The target is riboflavin kinase.

Target sequence: MSQTHYQNQFKDILGSGAWPGTLNVDLYGDNLSNYRGLRVLAGLEEGEGVEGAVPIRIQGFERSGRSFGGATAFKAEISRGGDDWVPCAILIPDLTRHTRTAEVISSSFLREALPCEDGDEVTIRLI

Starting nanobody, numbered sequentially along the chain: EVQLVESGGGLVQPGGSLRLSCAASDYSLSTYVVGWYRQAPGKGREFVAAIDTDGNTGYADSVKGRFTISRDNSKNTVYLQMNSLRAEDTAVYYCAAAGEDDPWKLYWGQGTQVTVSS

The two are predicted to dock like this:
């Protein structure tokens, strides 16, 4: 997600540019149900959305003859546990394959800021 | 690489129906998430509907209950059934497909015009 057009939109959401990469977070239980509700708000599933969630549109673009898709973002915070919350956003690309995995962006490099490695548990809350 | 061809557009009266088709000749669409977008004159491209590889479907609020996206893998075709058409549905409709490795990079068709007018 290093394209300049996306970075400008990410600055509007995060307050600064995003780290050029996503953290993918596998979801279970109630968190999976909430993520499925975000997919509803993004227009990718039928059903009940998430009360109070505010969808933010990321516009697609064409550049140098290549076409890049849009997405829906939701402002959030992420933590490895405890009270140390890092600002982030959940991204749902229009044509994503993810039905149980959230793509997460932040202005921080989340693997170092949390910190975390593959398999570690994290908590995400909408804001 | 992936070449998509839309068809089925045309002129229709308010309340009418059209069925759009999105076909690929050289690739199997069964492994692609496929969506429909539309662009009215002077406006940006708007998401309309998507169908993923597991058959989950989703719709923009403006078309829920009126439009149905479906997939027929035996014909390598994705359809958009549009019922109860309104003047605000007038747009060029584009089919798009996202490859398995990058949901952000889309392949687009050329578009098909839908005009809803008395």
């Amino acid at each position: 997600m290093s394209q300049t057009h996306y970075q400008n939109q990410f600055k509007d959401i995060l307050g600064s540019g995003a780290w050029p990469g996503t953290l993918n977070v596998d979801l279970y239980g109630d968190n999976l149900s909430n993520y499925r509700g975000l997919r509803v708000l993004a227009g990718l599933e039928e059903g009940e959305g998430v009360e109070g969630a505010v969808p933010i549109r990321i516009q697609g673009f064409e550049r140098s003859g290549r076409s890049f898709g849009g997405a829906t973002a939701f402002k959030a915070e992420i933590s490895r546990g405890g009270d140390d919350w890092v600002p982030c956003a959940i991204l749902i690309p229009d044509l994503t394959r993810h039905t149980r995995t959230a793509e997460v962006i932040s202005s921080s490099f989340l693997r170092e800021a949390l910190p975390c490695e593959d398999g570690d548990e994290v908590t995400i809350r909408l804001i | 690489e992936v070449q998509l061809v839309e068809s089925g557009g045309g002129l229709v009266q308010p309340g009418g129906s059209l069925r759009l088709s999105c076909a690929a000749s050289d690739y199997s669409l069964s492994t692609y998430v496929v969506g429909w977008y539309r662009q009215a004159p002077g406006k940006g491209r708007e998401f309309v509907a998507a169908i993923d590889t597991d058959g989950n479907t989703g719709y923009a609020d403006s078309v829920k209950g009126r439009f149905t996206i479906s997939r027929d893998n035996s014909k390598n075709t994705v359809y958009l059934q549009m019922n109860s058409l309104r003047a605000e549905d007038t747009a060029v409709y584009y089919c798009a497909a996202a490859g398995e490795d990058d949901p952000w990079k889309l392949y687009w068709g050329q578009g098909t015009q839908v005009t809803v007018s008395s």

All structures and binding effects described here are computed by a model, and none is measured.

## Trial 1: A98M

The substitution A98M, in the binder's CDR3, ranks lower than the starting design. Methionine is longer and more flexible than alanine, but the model cannot place either design reliably on the target, so contacts offer no explanation. A98 stays.

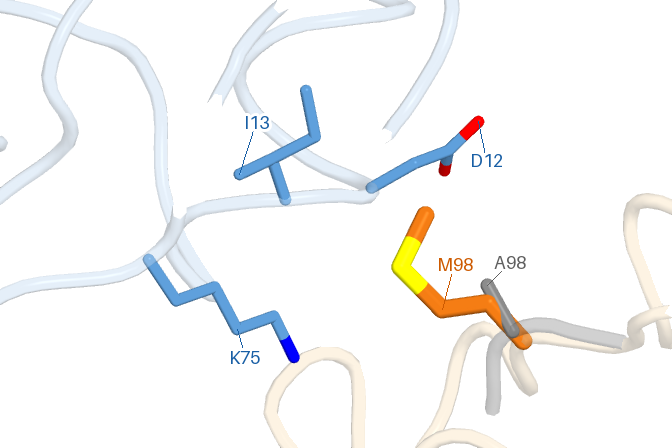
A98M near target D12, I13 and K75, with the old binder laid onto the new pose, the old side chain in gray, the new one in orange and target residues in blue. Only one of the repeated predictions is pictured each time, with dashes for its possible hydrogen bonds; a bond that most other predictions lack is treated as absent in the text.

## Trial 2: N56G

N56G, in CDR2, is predicted to diminish binding. It removes a polar side chain and gives the backbone more freedom. The binder's placement is again uncertain before and after, leaving the cause unknown, and the starting design remains the best so far.

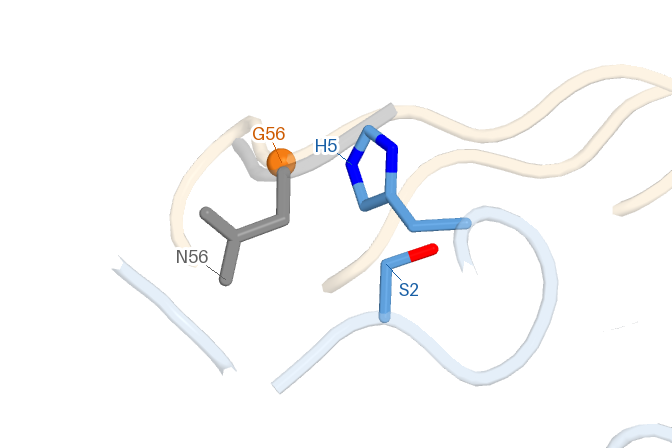
N56G near target S2 and H5, with the old binder laid onto the new pose.

## Trial 3: K105E

With K105E in CDR3, computed binding goes up. The lysine design has no dependable pose, whereas E105 forms a salt bridge with target R66 and packs against R66 and F68, both in a strand. The charge reversal probably helps by presenting a carboxylate to an arginine that would repel lysine. K105E is carried forward.

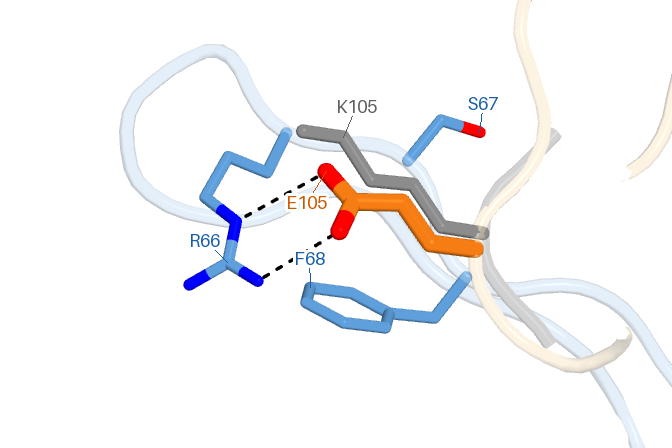
K105E with target R66, S67 and F68.

## Trial 4: P103K

P103K, also in CDR3, ranks lower than the best design so far. The binder's P103 rests against target P93 and T96, and with lysine there the binding orientation becomes uncertain. Proline offers a compact nonpolar surface and restrains the backbone, and a flexible, charged residue probably supplies neither. The proline is kept.

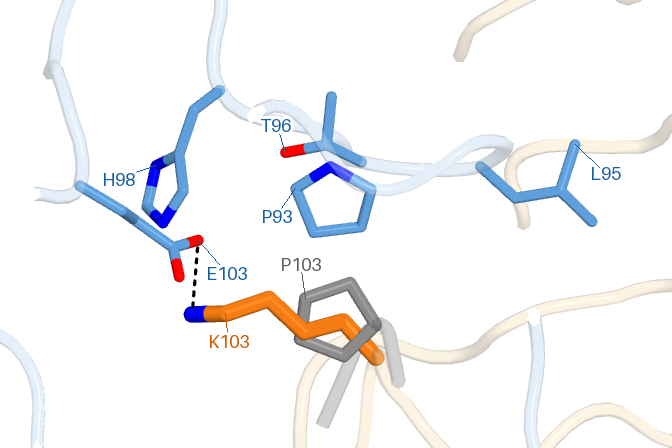
P103K with target P93, L95, T96, H98 and E103.

## Trial 5: G58S

The predicted effect of G58S, in CDR2, is strongly negative. G58 lies in glancing contact with target loop residues G43, L44 and E45, while the serine variant has no reliable pose. Such a large penalty for a small side chain suggests that the position needs glycine's close approach or its backbone flexibility. G58 stays.

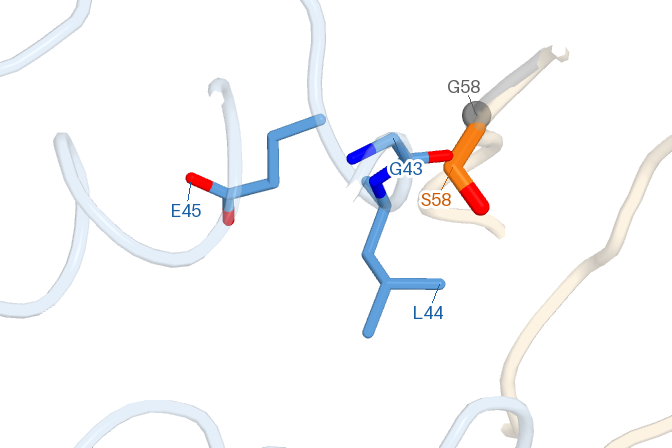
G58S with target G43, L44 and E45, the variant laid onto the earlier design's pose.

## Trial 6: D101Y

Computed binding goes down with D101Y in CDR3. D101 only grazes target R97, but Y101 makes no consistent contact with the target, and framework residue F47 loses its packing on target D94. The aspartate may contribute a favorable charge near R97 or help shape CDR3. It is retained.

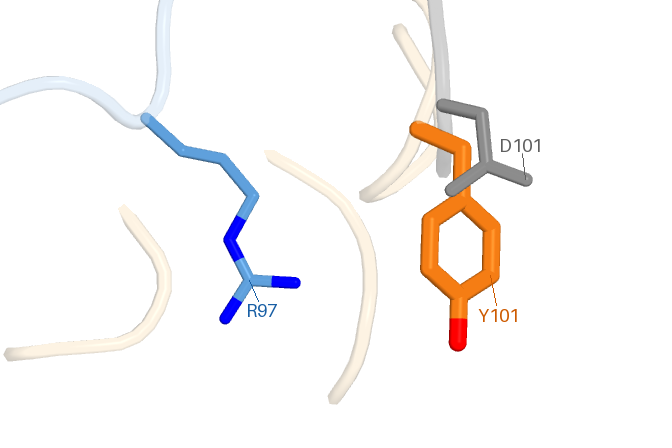
D101Y with target R97.

## Trial 7: A50K

A50K, in CDR2, ranks far lower than the best design so far. A50 lightly touches target L44, D94 and L95, and the lysine variant cannot be placed with confidence. Although D94 could in principle pair with a positive charge, the space between these target loops is probably too tight for a long, charged side chain. The substitution is dropped.

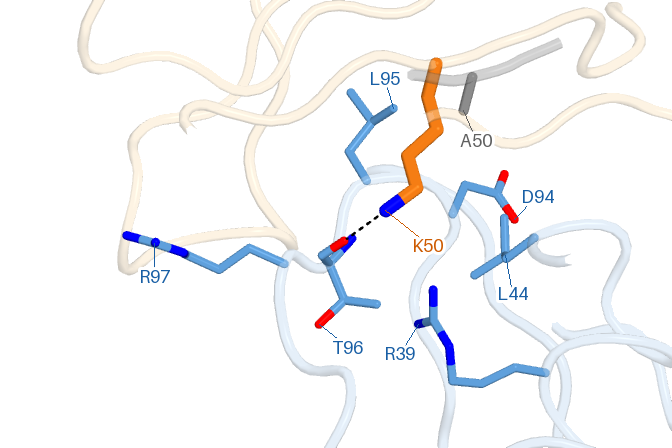
A50K with target R39, L44, D94, L95, T96 and R97.

## Trial 8: E105D

The predicted effect of E105D, in CDR3, is negative. Aspartate keeps the salt bridge to target R66 and the packing on F68, but no longer packs against R66. Elsewhere, binder T31 gains a hydrogen bond to target R97 through the backbone, and binder W108 packs on target S67. Binder P103, however, loses its packing on target T96, and binder W104 loses both its contact with target M1 and its hydrogen bond to target E103.

Charge alone is therefore not enough. The shorter side chain may have to shift CDR3 to reach R66, at a cost to its neighbors. E105 is kept.

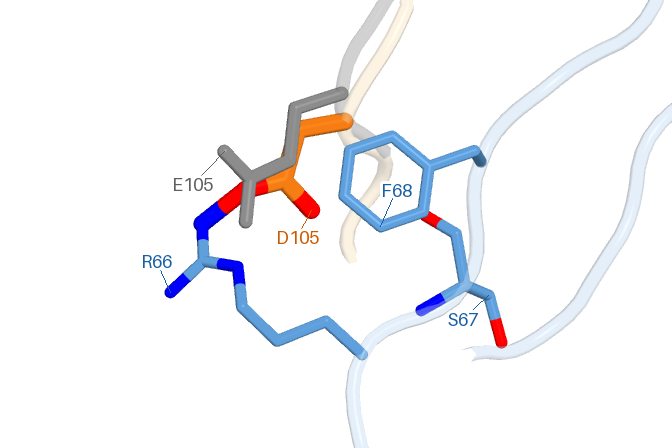
E105D with target R66, S67 and F68.

## Trial 9: P103I

P103I is predicted to diminish binding. Isoleucine is nonpolar and might seem suited to replace proline against target P93 and T96, yet the variant's pose is uncertain. Since both a charged and a hydrophobic replacement rank lower, proline's ring shape or its restraint on CDR3 is the likely requirement. P103 stays.

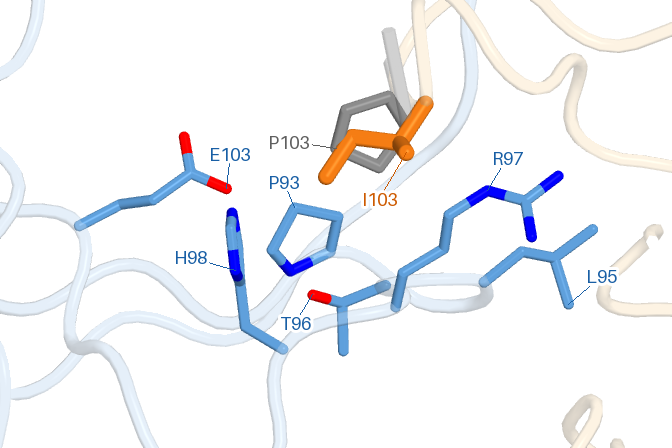
P103I with target P93, L95, T96, R97, H98 and E103.

## Trial 10: G35Y

With G35Y in CDR1, computed binding goes down sharply. G35 makes only marginal contact with target L95, and the model finds no convincing pose with tyrosine. The absence of a side chain may leave room for L95, which an aromatic ring would crowd, although the ring could also disturb the nanobody's own packing. G35 is retained.

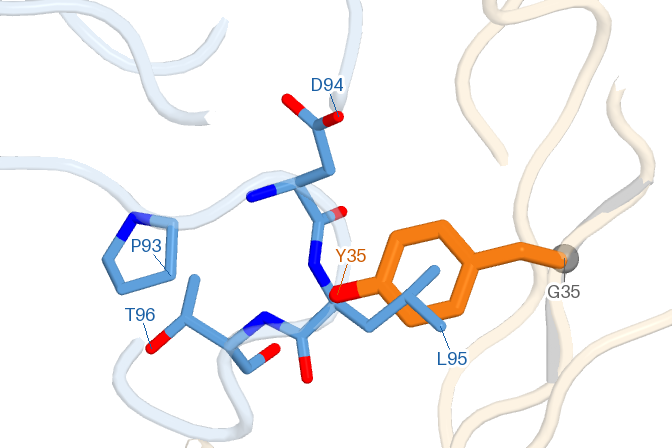
G35Y with target P93, D94, L95 and T96, the variant laid onto the earlier design's pose.

## Trial 11: T57R

T57R, in CDR2, is predicted to boost binding. T57 only brushes target L44, E45 and E46, whereas the backbone of R57 forms a hydrogen bond with the backbone of E46. Binder F47 also trades its packing on target D94 for packing on L44. A positive charge suits this acidic loop, but the new bond involves the main chain, so the gain may come from better seating of CDR2. T57R joins K105E in the best design so far.

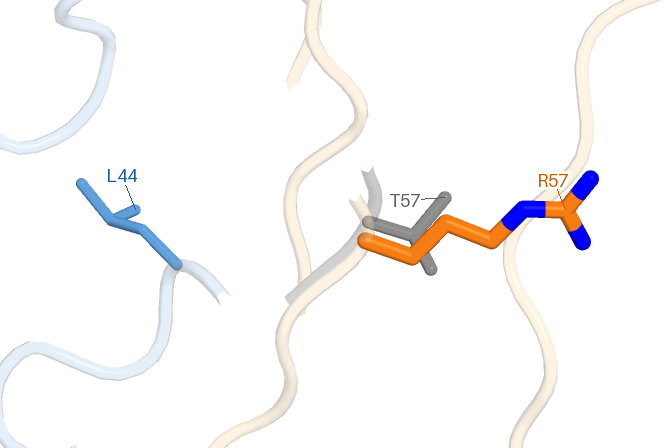
T57R with target L44.

## Trial 12: W104Y

W104Y, in CDR3, leaves computed binding about the same. W104 packs against target Y6, A71, L91 and P93, makes a backbone-to-backbone hydrogen bond with G69 and hydrogen-bonds to target E103. Tyrosine keeps these hydrogen bonds and the packing on Y6 and P93, giving up A71 and L91 while reaching M1. This largely hydrophobic site appears to accept either aromatic side chain. With no clear gain, W104 stays.

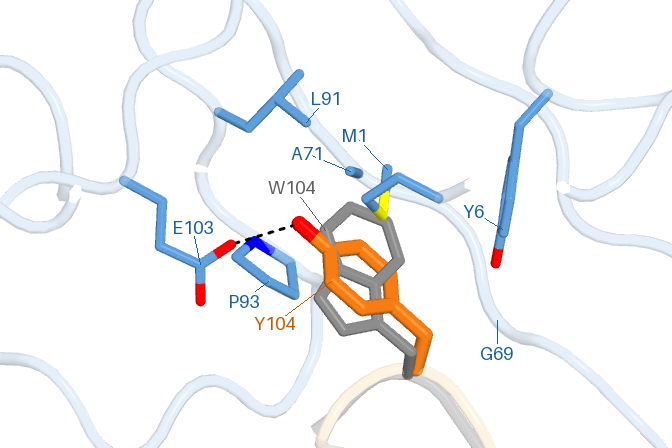
W104Y with target M1, Y6, G69, A71, L91, P93 and E103.

## Trial 13: Y59G

Y59G, in CDR2, ranks higher than the best design so far. Y59 packs on target E46 and makes a backbone-to-backbone hydrogen bond with target G43. Glycine gives up the packing but keeps the bond. Binder F47 regains its contact with target D94, while binder W104 loses its hydrogen bond to target E103.

Removing the ring may let CDR2 settle against the target loop. It may also free E46, which forms a salt bridge with binder R57 in the resulting design. Y59G is carried forward with K105E and T57R.

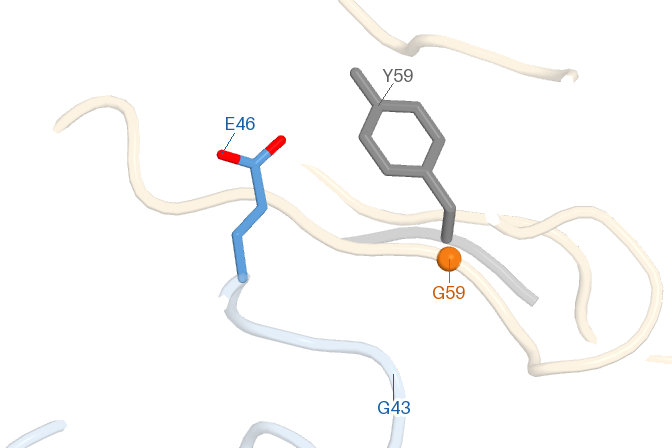
Y59G with target G43 and E46.

## Trial 14: R57Y

The predicted effect of R57Y, in CDR2, is roughly neutral. Tyrosine preserves the backbone pairing with target E46 and replaces arginine's salt bridge with a hydrogen bond and packing against the same residue. These contacts appear to compensate, which suggests that the positive charge is dispensable. R57 is kept.

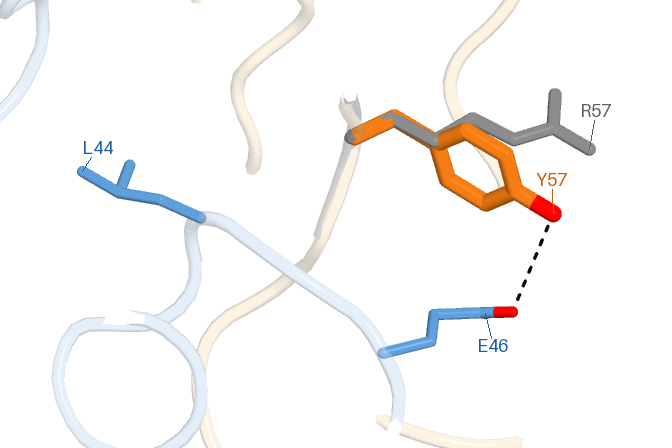
R57Y with target L44 and E46.

## Trial 15: G58N

G58N is predicted to diminish binding greatly. Where glycine just touches target G43, L44 and E45, asparagine packs on L44 and E45 and hydrogen-bonds to their backbone. Binder F47, meanwhile, loses its packing on G43. The added contacts do not account for the drop. As with serine, a side chain may disturb the close fit or backbone shape that glycine allows, so G58 stays.

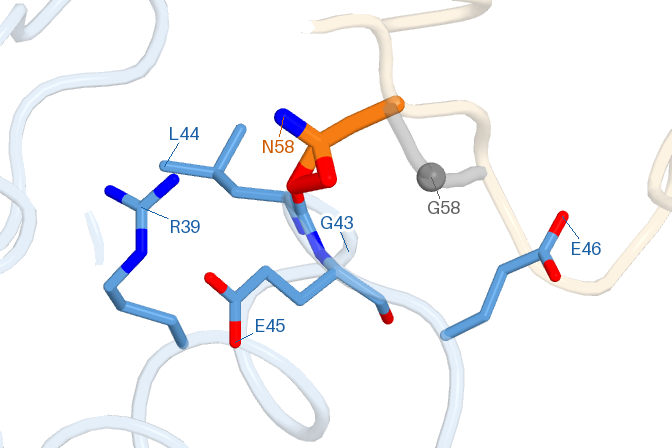
G58N with target R39, G43, L44, E45 and E46.

## Trial 16: R57H

R57H ranks about level with the best design so far. Histidine loses the salt bridge to target E46, but packs against that residue and maintains the hydrogen bond between the backbones. Arginine, tyrosine and histidine all share this bond, which the earlier threonine lacks, so it probably matters more than any particular side-chain contact. R57 remains in place.

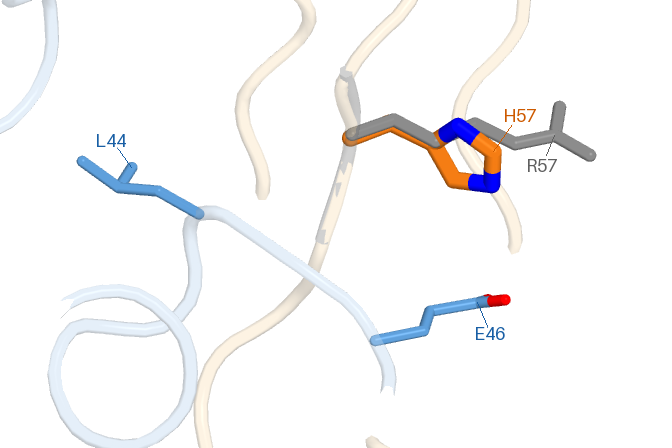
R57H with target L44 and E46.

## Trial 17: N56Y

Computed binding is essentially unchanged by N56Y in CDR2. N56 makes faint contact with target R39, L44, E45 and T99. Tyrosine hydrogen-bonds to target R36 and packs on R36, E45 and T99. The position evidently has room for a ring, but the new contacts bring no predicted benefit, perhaps because they are exposed to solvent. N56 is retained.

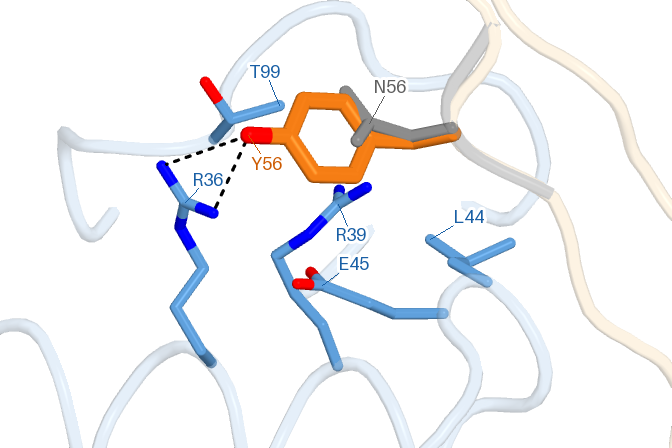
N56Y with target R36, R39, L44, E45 and T99.

## Trial 18: G58F

G58F ranks far lower than the best design so far. Glycine's light contact with target G43, L44 and E45 gives way to an uncertain pose. Serine, asparagine and phenylalanine differ widely in size and polarity, yet each carries a large predicted penalty, pointing to a need for glycine itself. G58 is kept.

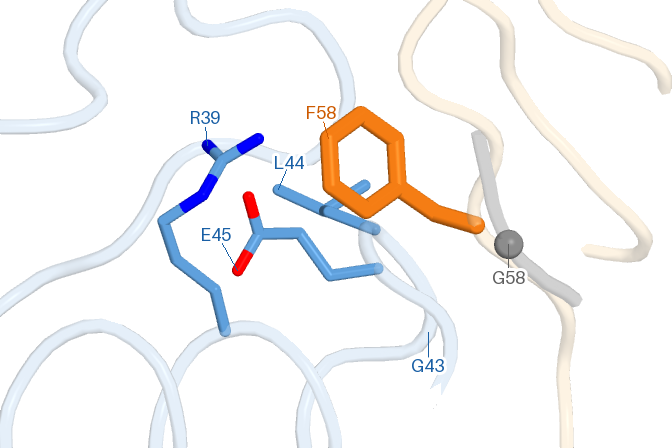
G58F with target R39, G43, L44 and E45, the variant laid onto the earlier design's pose.

## What the predictions favor

The best design overall carries K105E, T57R and Y59G. It ranks far higher than the starting nanobody, and its interface is predicted with moderate confidence.

Final sequence: EVQLVESGGGLVQPGGSLRLSCAASDYSLSTYVVGWYRQAPGKGREFVAAIDTDGNRGGADSVKGRFTISRDNSKNTVYLQMNSLRAEDTAVYYCAAAGEDDPWELYWGQGTQVTVSS

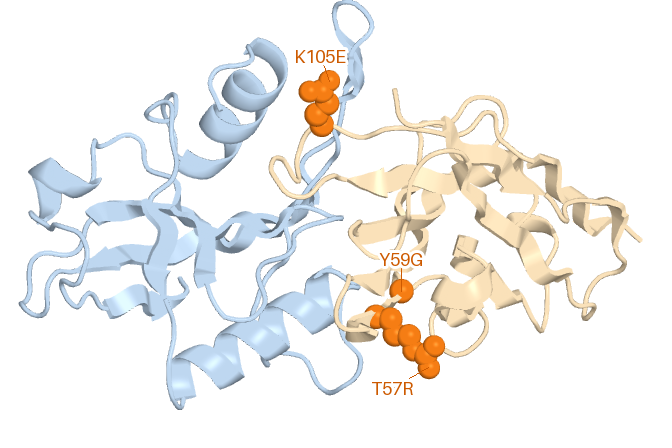
The final complex, with the target in pale blue, the binder in pale orange and side chains that differ from the start as orange spheres.

In CDR3, the predictions favor glutamate at 105 to pair with target R66 and pack on F68, ahead of either lysine or the shorter aspartate. They favor proline at 103 against target P93, and accept tryptophan or tyrosine at 104, packed near target Y6 and P93 with its backbone bonded to G69. Binder L106 and W108 extend this part of the interface through hydrogen bonds to target S67.

Along the target loop from G43 to E46, the predictions favor a close backbone fit. Binder positions 57 and 59 pair with the main chain of E46 and G43, respectively. Arginine, tyrosine and histidine serve about equally at 57, glycine is preferred to tyrosine at 59, and 58 is best left as glycine. Nearby, binder D52 forms a salt bridge with target R39.

The target loop from D94 to R97 meets a broad binder surface. Binder Y37 and F47 pack on D94, binder V33, A98 and L106 meet L95, and binder T31, V33 and E100 engage R97. Of these binder positions only 98 is varied, before a pose is established, so their roles rest on the modelled structure. Beside R97, aspartate is favored over tyrosine at binder position 101.

The predictions argue most strongly against enlarging binder G35, A50 or G58, whose light contacts probably mark tight spaces. Extra contacts alone do not improve the ranking at 56 or 58. The favored binder keeps these tight positions small, pairs its backbone with the target's and meets R66 with an acidic side chain of sufficient reach.